The target was a bacterial VOC domain-containing protein.

Target sequence: MTPHLRIARPVTNLAQSKEMYCLGLGLKELGEFSEHDGFSGVMLGLEDASWHLEFTVCHRHPVEPAATADDLLVLYYPDKNQWQKTCQQMLDAGFLTINSFNPYWDVAGRTFIDNDGYRIVLQNRAWPPA

Starting antibody Fv, numbered sequentially along each chain: VH: EVQLVQSGAEVKKPGSSVKVSCKASGGTSKPYFVSWVRQAPGQGLEWMGVILTSIGVANYAQKFQGRVTITADESTSTAYMELSSLRSEDTAVYYCARRELTIPGYDSWGQGTLVTVSS VL: NFMLTQPHSVSESPGKTVTISCTRSSGDDELANLQWYQQRPGSAPTTVIYEDDKRPSGVPDRFSGSIDSSSNSASLTISGLKTEDEADYYCQSYDLDANEEVFGGGTKLTVL

Computed backbone of the complex, before any changes:
Amino acid sequence: MTPHLRIARPVTNLAQSKEMYCLGLGLKELGEFSEHDGFSGVMLGLEDASWHLEFTVCHRHPVEPAATADDLLVLYYPDKNQWQKTCQQMLDAGFLTINSFNPYWDVAGRTFIDNDGYRIVLQNRAWPPA
Amino acid sequence: EVQLVQSGAEVKKPGSSVKVSCKASGGTSKPYFVSWVRQAPGQGLEWMGVILTSIGVANYAQKFQGRVTITADESTSTAYMELSSLRSEDTAVYYCARRELTIPGYDSWGQGTLVTVSS
Amino acid sequence: NFMLTQPHSVSESPGKTVTISCTRSSGDDELANLQWYQQRPGSAPTTVIYEDDKRPSGVPDRFSGSIDSSSNSASLTISGLKTEDEADYYCQSYDLDANEEVFGGGTKLTVL
């Protein structure tokens, strides 16, 4: 039994992050909550994936996003056409392309940064390697 | 309705630097991109780079990598472009242009700043 | 890196229709997400088409854009040509491999 992965991240603007990730990565809203013990959040994912993202805001004690330049979310897209379309979607959603801190990720991937400084790599390779 | 106002024309010597400002007024409620685009006399538009103003992260055209620095000051709604090691072929009108994150195409352009590089 | 190639100049009479082409020189990818800018003499550019075929508010509907995937090209069409349409026109797209915006070389439109 493989566990399900949640990646939880504080954001500065819940609606903005939801829009960016839904448009950019094609994620769907899996759920949301408002002002539950001082937190609001949204869960974004894909129906068949064993992972999803959660974005939160703490209303009483806002948390500033503080990912380092080498903190990454990496998604593998082995099909080049799907990879290219997803890269275009990321640009359309307002992500900025940047050179990766670790140049390894520039060889077969592209690095995108969101409005809070969180970095996503779309890697045009299979995982695991063939 | 967003208006972009740029700093005035400059005359510079070869080897020096120039820093052009671009101040936004009106209608700025969402994060946005500011790009810098230049146009040499009688020539076309040339993209130099872009900044995401909310986090101050820039991406540069390879041609200008190492000579251009783009910054933003959210408290004054002002973006800056600095170009160093100037040469005569850097004589151009420099434009800033703004777009919203999710809408491609610039919704506002600054009036342009003429930078003349001569000895 | 790809280039966007435009004719250097086009001309046409008032009231007629003109089409300005923008052709991607190379690359494996379809030309998509094209912008068109108008620049009148002495002025900053303004956007007349974004996302291939959409008009910003205030741009007349006689301006239209299209993409032809088979020829890897885009077109800006201006119908009912007016003397104030005399300007330079630039197409623009994004080069993912270079992480750069790319402008076409520009087309000078003359209205007789």

Every structure and outcome described here was computed, and none was measured.

## Round 1: heavy I55Y, light D29N

Heavy I55Y with light D29N ranked far worse than the starting design, which remained the reference. Heavy Ile55, in CDR-H2, had rested against target Ile113, Asp116 and Gly117, while light Asp29, in CDR-L1, had hydrogen-bonded to target Gln84. The variant could not be placed reliably on the target. Tyrosine may have been too bulky for the isoleucine site, although the effects of the two mutations were not separated.

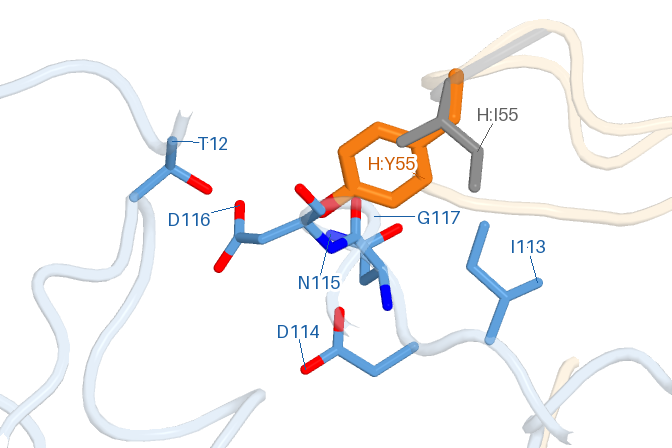
Heavy I55Y laid onto the reference pose near target Ile113, Asp116 and Gly117, with the old side chain in gray, the new one in orange and target residues in blue. These views use one predicted model apiece and draw its polar contacts as dashes; the description keeps to bonds found in a majority of the models.

## Round 2: light N99T

Light N99T was predicted to be harmless but brought no gain, and it was not kept. In CDR-L3, light Asn99 had only grazed target Thr97, Ile98, Asn99 and Arg110. Threonine settled against target Thr97, but this exchange of small polar side chains apparently altered too little to matter.

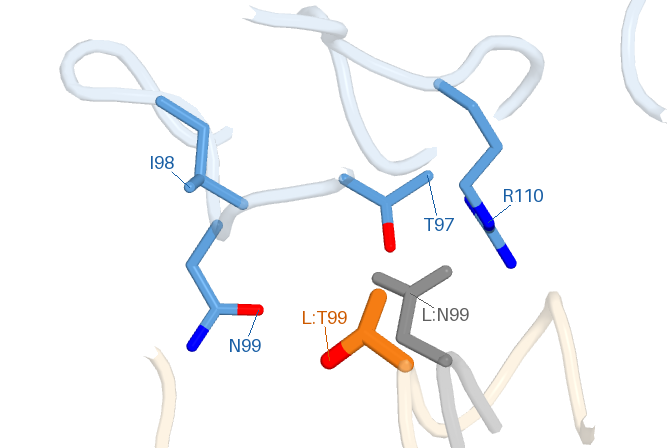
Light N99T beside target Thr97, Ile98, Asn99 and Arg110.

## Round 3: heavy V50E, heavy S54Y

Predicted affinity fell sharply with the CDR-H2 mutations heavy V50E and S54Y, and both were dropped. Heavy Val50 had made marginal contact with target Leu96, and heavy Ser54 had hydrogen-bonded to the backbone of target Asn115. No dependable model of the new complex emerged. A charge beside a hydrophobic residue, or a large ring in place of a compact hydrogen-bonding group, could each have been responsible.

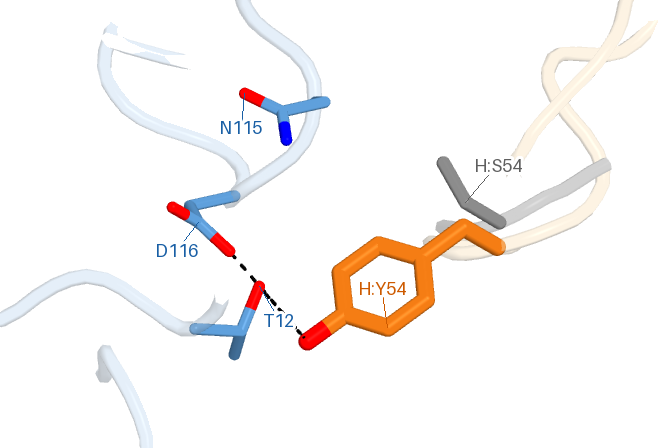
Heavy S54Y with target Thr12, Asn115 and Asp116.

## Round 4: heavy L101Y, light D29E

The combination of heavy L101Y and light D29E was computed to be strongly unfavorable, leaving the reference unchanged. Heavy Leu101, in CDR-H3, had lain against target Met20 and Gly94 and shared a backbone hydrogen bond with the latter. The variant's binding mode was uncertain. Tyrosine may have crowded that site, or the longer glutamate may have disturbed the light chain's hydrogen bond to target Gln84.

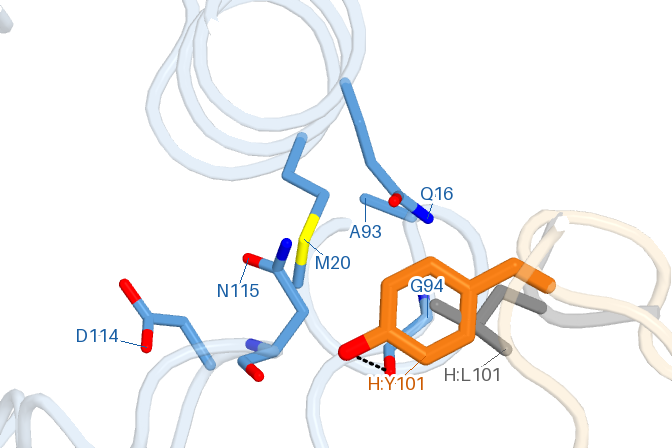
Heavy L101Y near target Gln16, Met20 and Gly94.

## Round 5: heavy L101V, light L96Y

Heavy L101V together with light L96Y underperformed in silico by a wide margin and was set aside. Light Leu96, in CDR-L3, had nestled against target Trp83, Cys87 and Arg110, with its backbone hydrogen-bonded to that arginine. The new contacts could not be assigned with confidence. Valine might have fallen short of target Met20, and tyrosine might have overfilled the space beside target Trp83.

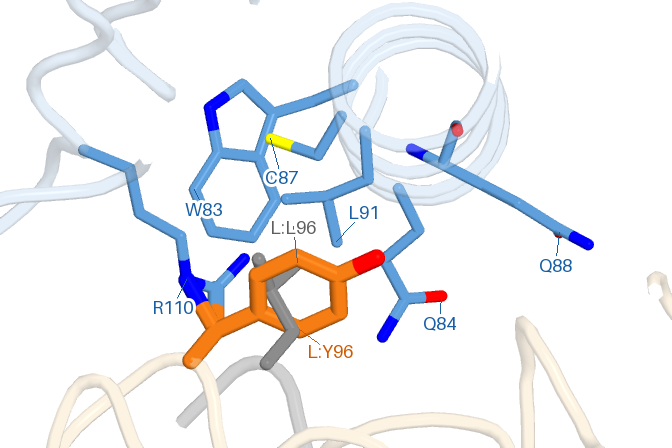
Light L96Y among target Trp83, Cys87, Leu91 and Arg110.

## Round 6: heavy I55M, light D97L

Heavy I55M plus light D97L was predicted to be very harmful, so neither was retained. Heavy Met55 still contacted target Asp116 and Gly117 but exchanged Ile113 for Asn115, and heavy Ser54 lost its hydrogen bond to the target backbone. In CDR-L3, light Leu97 preserved the backbone hydrogen bond to target Arg110 but could not reproduce the aspartate's salt bridge. The missing charge pair and the altered CDR-H2 contacts were both plausible causes.

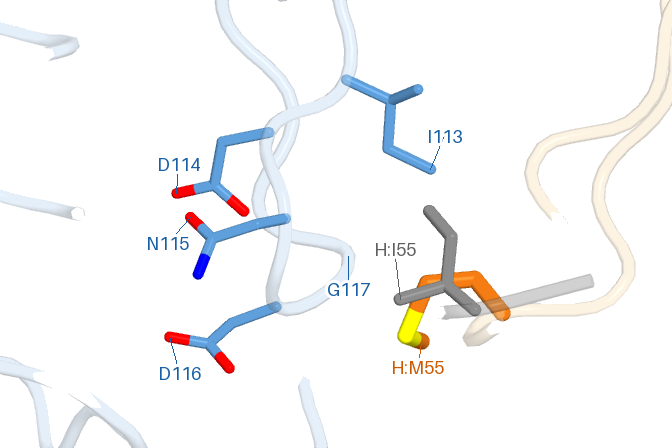
Heavy I55M along the target segment from Ile113 to Gly117.

## Round 7: heavy V57L, light L96Q

With heavy V57L and light L96Q, the design ranked far worse, and the reference stood. Heavy Val57, in CDR-H2, had covered target Leu96 and Ile113, and light Leu96 had occupied the largely nonpolar surface at target Trp83 and Cys87. The prediction gave no trustworthy placement for the variant. Polar glutamine may have suited that surface poorly, though crowding by the larger heavy Leu57 could not be excluded.

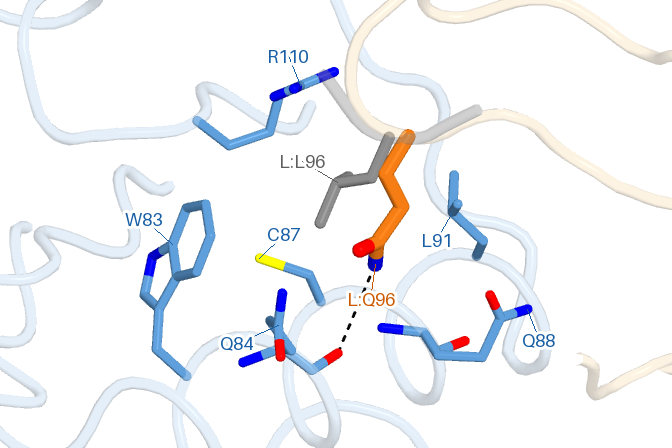
Light L96Q near target Trp83, Cys87 and Arg110.

## Round 8: heavy P31Y, heavy T102I

Heavy P31Y and T102I left predicted affinity about level and were not carried forward. In CDR-H1, heavy Pro31 had contacted target Asn115, whereas tyrosine also reached target Asn13 and Gln16 and hydrogen-bonded to Thr12. In CDR-H3, isoleucine kept the threonine's contact with target Ala93 and added Glu19 and Leu23. Heavy Leu101, however, no longer packed against target Gly94, which may have offset the broader footprint.

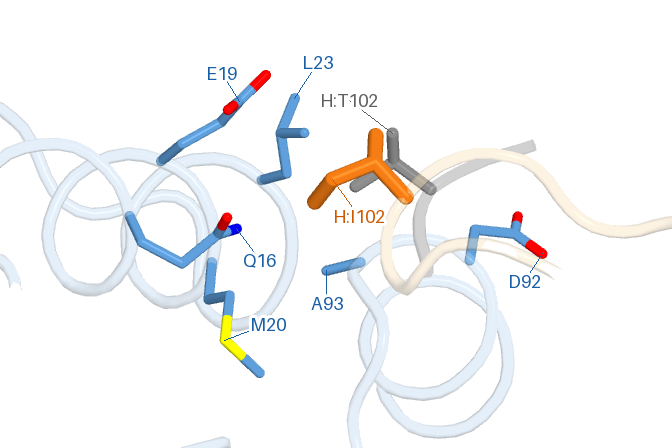
Heavy T102I with target Glu19, Leu23 and Ala93.

## Round 9: heavy F33L, heavy L101P

Pairing heavy F33L with heavy L101P was computed to be unfavorable, and the pair was discarded. Heavy Phe33, in CDR-H1, had lain over target Gly94 and Leu96, but leucine made no persistent contact here. Heavy Pro101 still touched target Gly94, yet lost the backbone hydrogen bond to it and the packing against target Met20. Proline lacks an amide hydrogen and restricts the backbone, making it a plausible culprit, though this round did not isolate it.

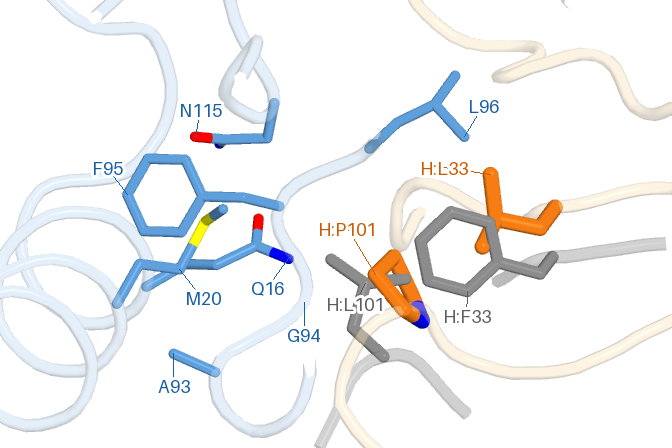
Heavy L101P and F33L around target Met20, Gly94 and Leu96.

## Round 10: heavy I55G

Heavy I55G alone caused a steep fall in predicted affinity and was rejected. Glycine removed the side chain that had met target Ile113, Asp116 and Gly117, and the complex was no longer modelled with confidence. Lost packing, perhaps with added loop flexibility, was the likely cause. Alongside the tyrosine and methionine variants, this suggested a site suited to the branched shape of isoleucine.

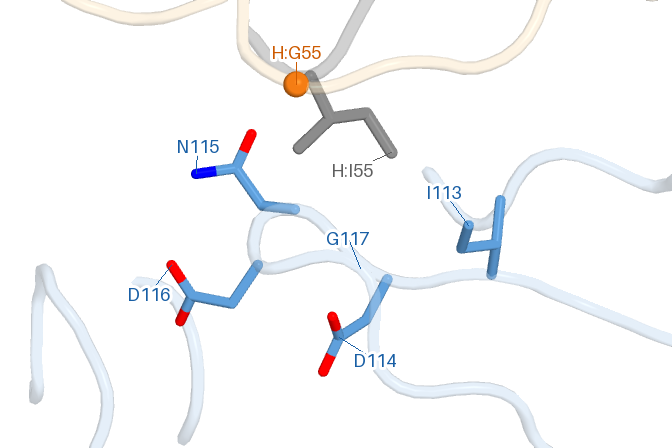
Heavy I55G laid onto the reference pose beside target Ile113, Asp116 and Gly117.

## Round 11: heavy A58T, light N99R

The variant carrying heavy A58T and light N99R ranked about the same as the reference and did not replace it. Heavy Ala58, in CDR-H2, had made no stable contact, and threonine merely brushed target Leu96 and Ile98. Unlike the loosely engaged asparagine, light Arg99 packed against target Thr97 and Arg110, hydrogen-bonded to target Asn99 and formed a salt bridge with target Asp106. Repulsion from the nearby target Arg110 may have cancelled these gains.

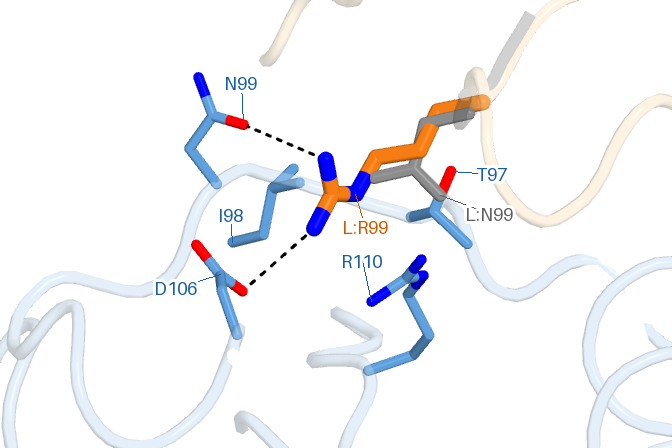
Light N99R with target Thr97, Asn99, Asp106 and Arg110.

## Round 12: heavy L52Q, light N99K

Heavy L52Q with light N99K outperformed the reference in silico and took its place. Light Lys99 made firmer contact with target Thr97 and Ile98 than asparagine had, despite lying near the like charge of target Arg110. In CDR-H2, heavy Gln52 only skimmed target Leu96 and Asn115, much as leucine had. Elsewhere, heavy Ser54 lost its hydrogen bond, heavy Leu101 its packing against target Met20, and light Leu96 its packing against target Arg110. The contacts did not clearly explain the gain.

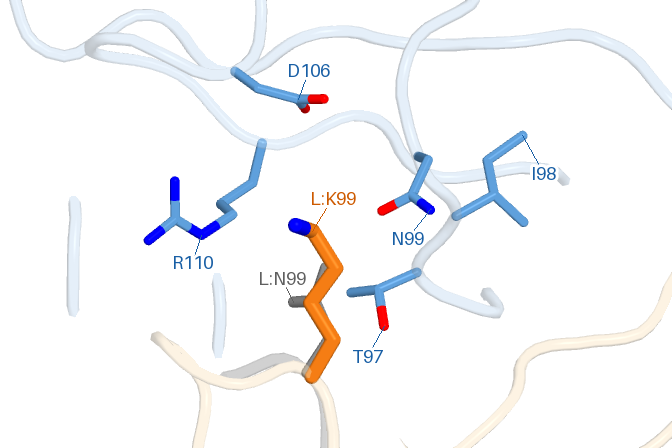
Light N99K beside target Thr97, Ile98 and Arg110.

## Round 13: heavy L101F

Heavy L101F was predicted to be harmful and was not adopted. In the new reference, heavy Leu101 had only loosely approached target Gln16 and the stretch from Leu91 to Gly94. Phenylalanine packed against target Met20, Gly94 and Asn115 and made the backbone hydrogen bond to Gly94. Heavy Thr102 also gained contact with target Glu19 and Leu23, and light Asn33 with target Gln88. These additions did not account for the decline, which might have reflected strain from accommodating the ring.

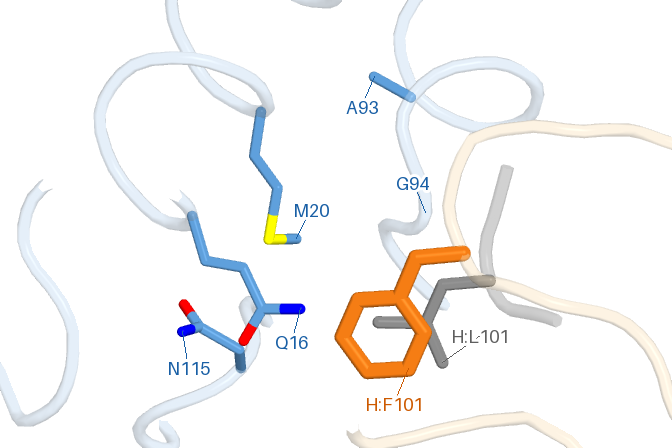
Heavy L101F near target Met20, Gly94 and Asn115.

## Round 14: heavy F33L

Predicted affinity rose with heavy F33L alone, which joined heavy L52Q and light N99K in the reference. Leucine retained the phenylalanine's contact with target Leu96 but not with Gly94. Heavy Arg99, in CDR-H3, gained hydrogen bonds to the backbone of target Leu91 and Asp92, and heavy Ser54 recovered its bond to target Asn115. The charge of light Lys99 also no longer lay close to target Arg110. The smaller side chain may have let neighboring loops settle. This pointed toward proline as the liability in round 9, although the backgrounds differed.

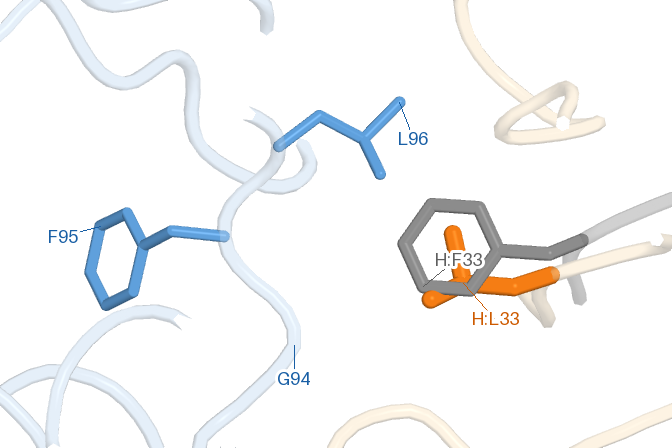
Heavy F33L with target Gly94, Phe95 and Leu96.

## Round 15: heavy Q52L, light N33T

Heavy Q52L and light N33T were together computed to be favorable, and both were kept. The restored heavy Leu52 packed against target Leu96, which glutamine had scarcely reached. In CDR-L1, light Thr33 maintained the asparagine's hydrogen bond and packing with target Asp92 while giving up Gln88. Either the hydrophobic pairing of leucines or the more compact hydrogen-bonding side chain could have supplied the benefit.

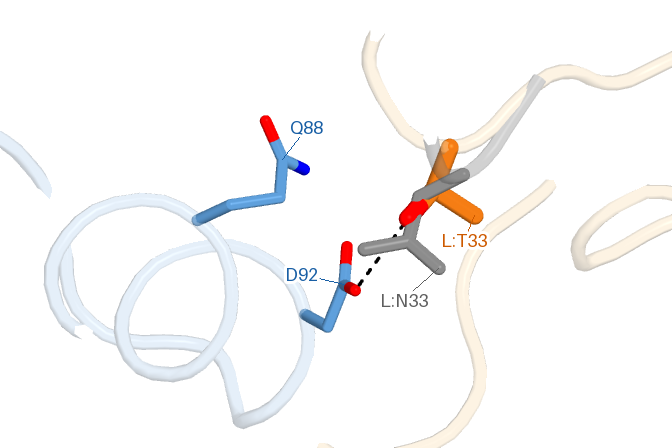
Light N33T beside target Gln88 and Asp92.

## Final design and target preferences

The round 15 variant was the best overall, ranking far better than the start, with a confidently predicted interface. Its net mutations were heavy F33L, light N33T and light N99K.

Final sequence: VH: EVQLVQSGAEVKKPGSSVKVSCKASGGTSKPYLVSWVRQAPGQGLEWMGVILTSIGVANYAQKFQGRVTITADESTSTAYMELSSLRSEDTAVYYCARRELTIPGYDSWGQGTLVTVSS VL: NFMLTQPHSVSESPGKTVTISCTRSSGDDELATLQWYQQRPGSAPTTVIYEDDKRPSGVPDRFSGSIDSSSNSASLTISGLKTEDEADYYCQSYDLDAKEEVFGGGTKLTVL

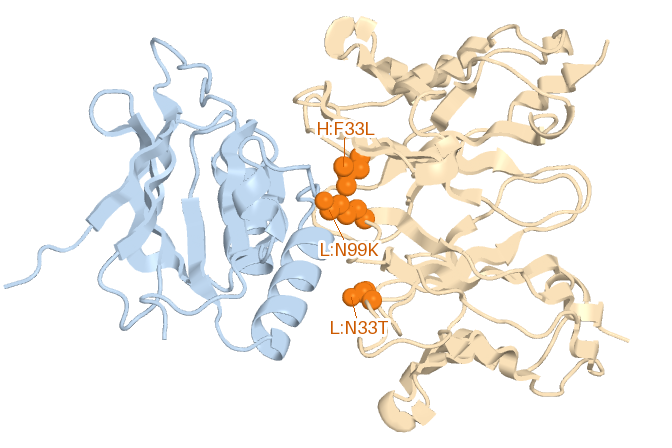
The whole final complex, with the target in pale blue, the binder in pale orange and side chains that differ from the start as orange spheres.

The predictions favored medium-sized aliphatic side chains at the main packing sites. Single mutations supported heavy Ile55 against target Ile113 and Gly117, heavy Leu101 against target Met20 and Gly94, and heavy Leu33 against target Leu96. Paired mutations gave weaker support to heavy Leu52 and Val57 around target Leu96, and to light Leu96 against target Trp83 and Cys87.

Around this core, the favored model used polar side chains matched to specific partners. Heavy Ser54 and Arg99 hydrogen-bonded to the target backbone, and heavy Thr102 to target Glu19. Light Asp29, Thr33, Tyr94 and Lys99 hydrogen-bonded to target Gln84, Asp92, Thr97 and Asn99, respectively, while light Asp97 supplied a negative charge for target Arg110.

The predictions argued most directly against glycine at heavy 55 and phenylalanine at heavy 33 or 101. Every variant that replaced heavy Ile55, heavy Leu101 or light Leu96 ranked worse, as did the pairs that put a charge at heavy 50 or removed one at light 97. Overall, they appeared to favor a close fit over added bulk, and extra contacts alone did not ensure higher predicted affinity.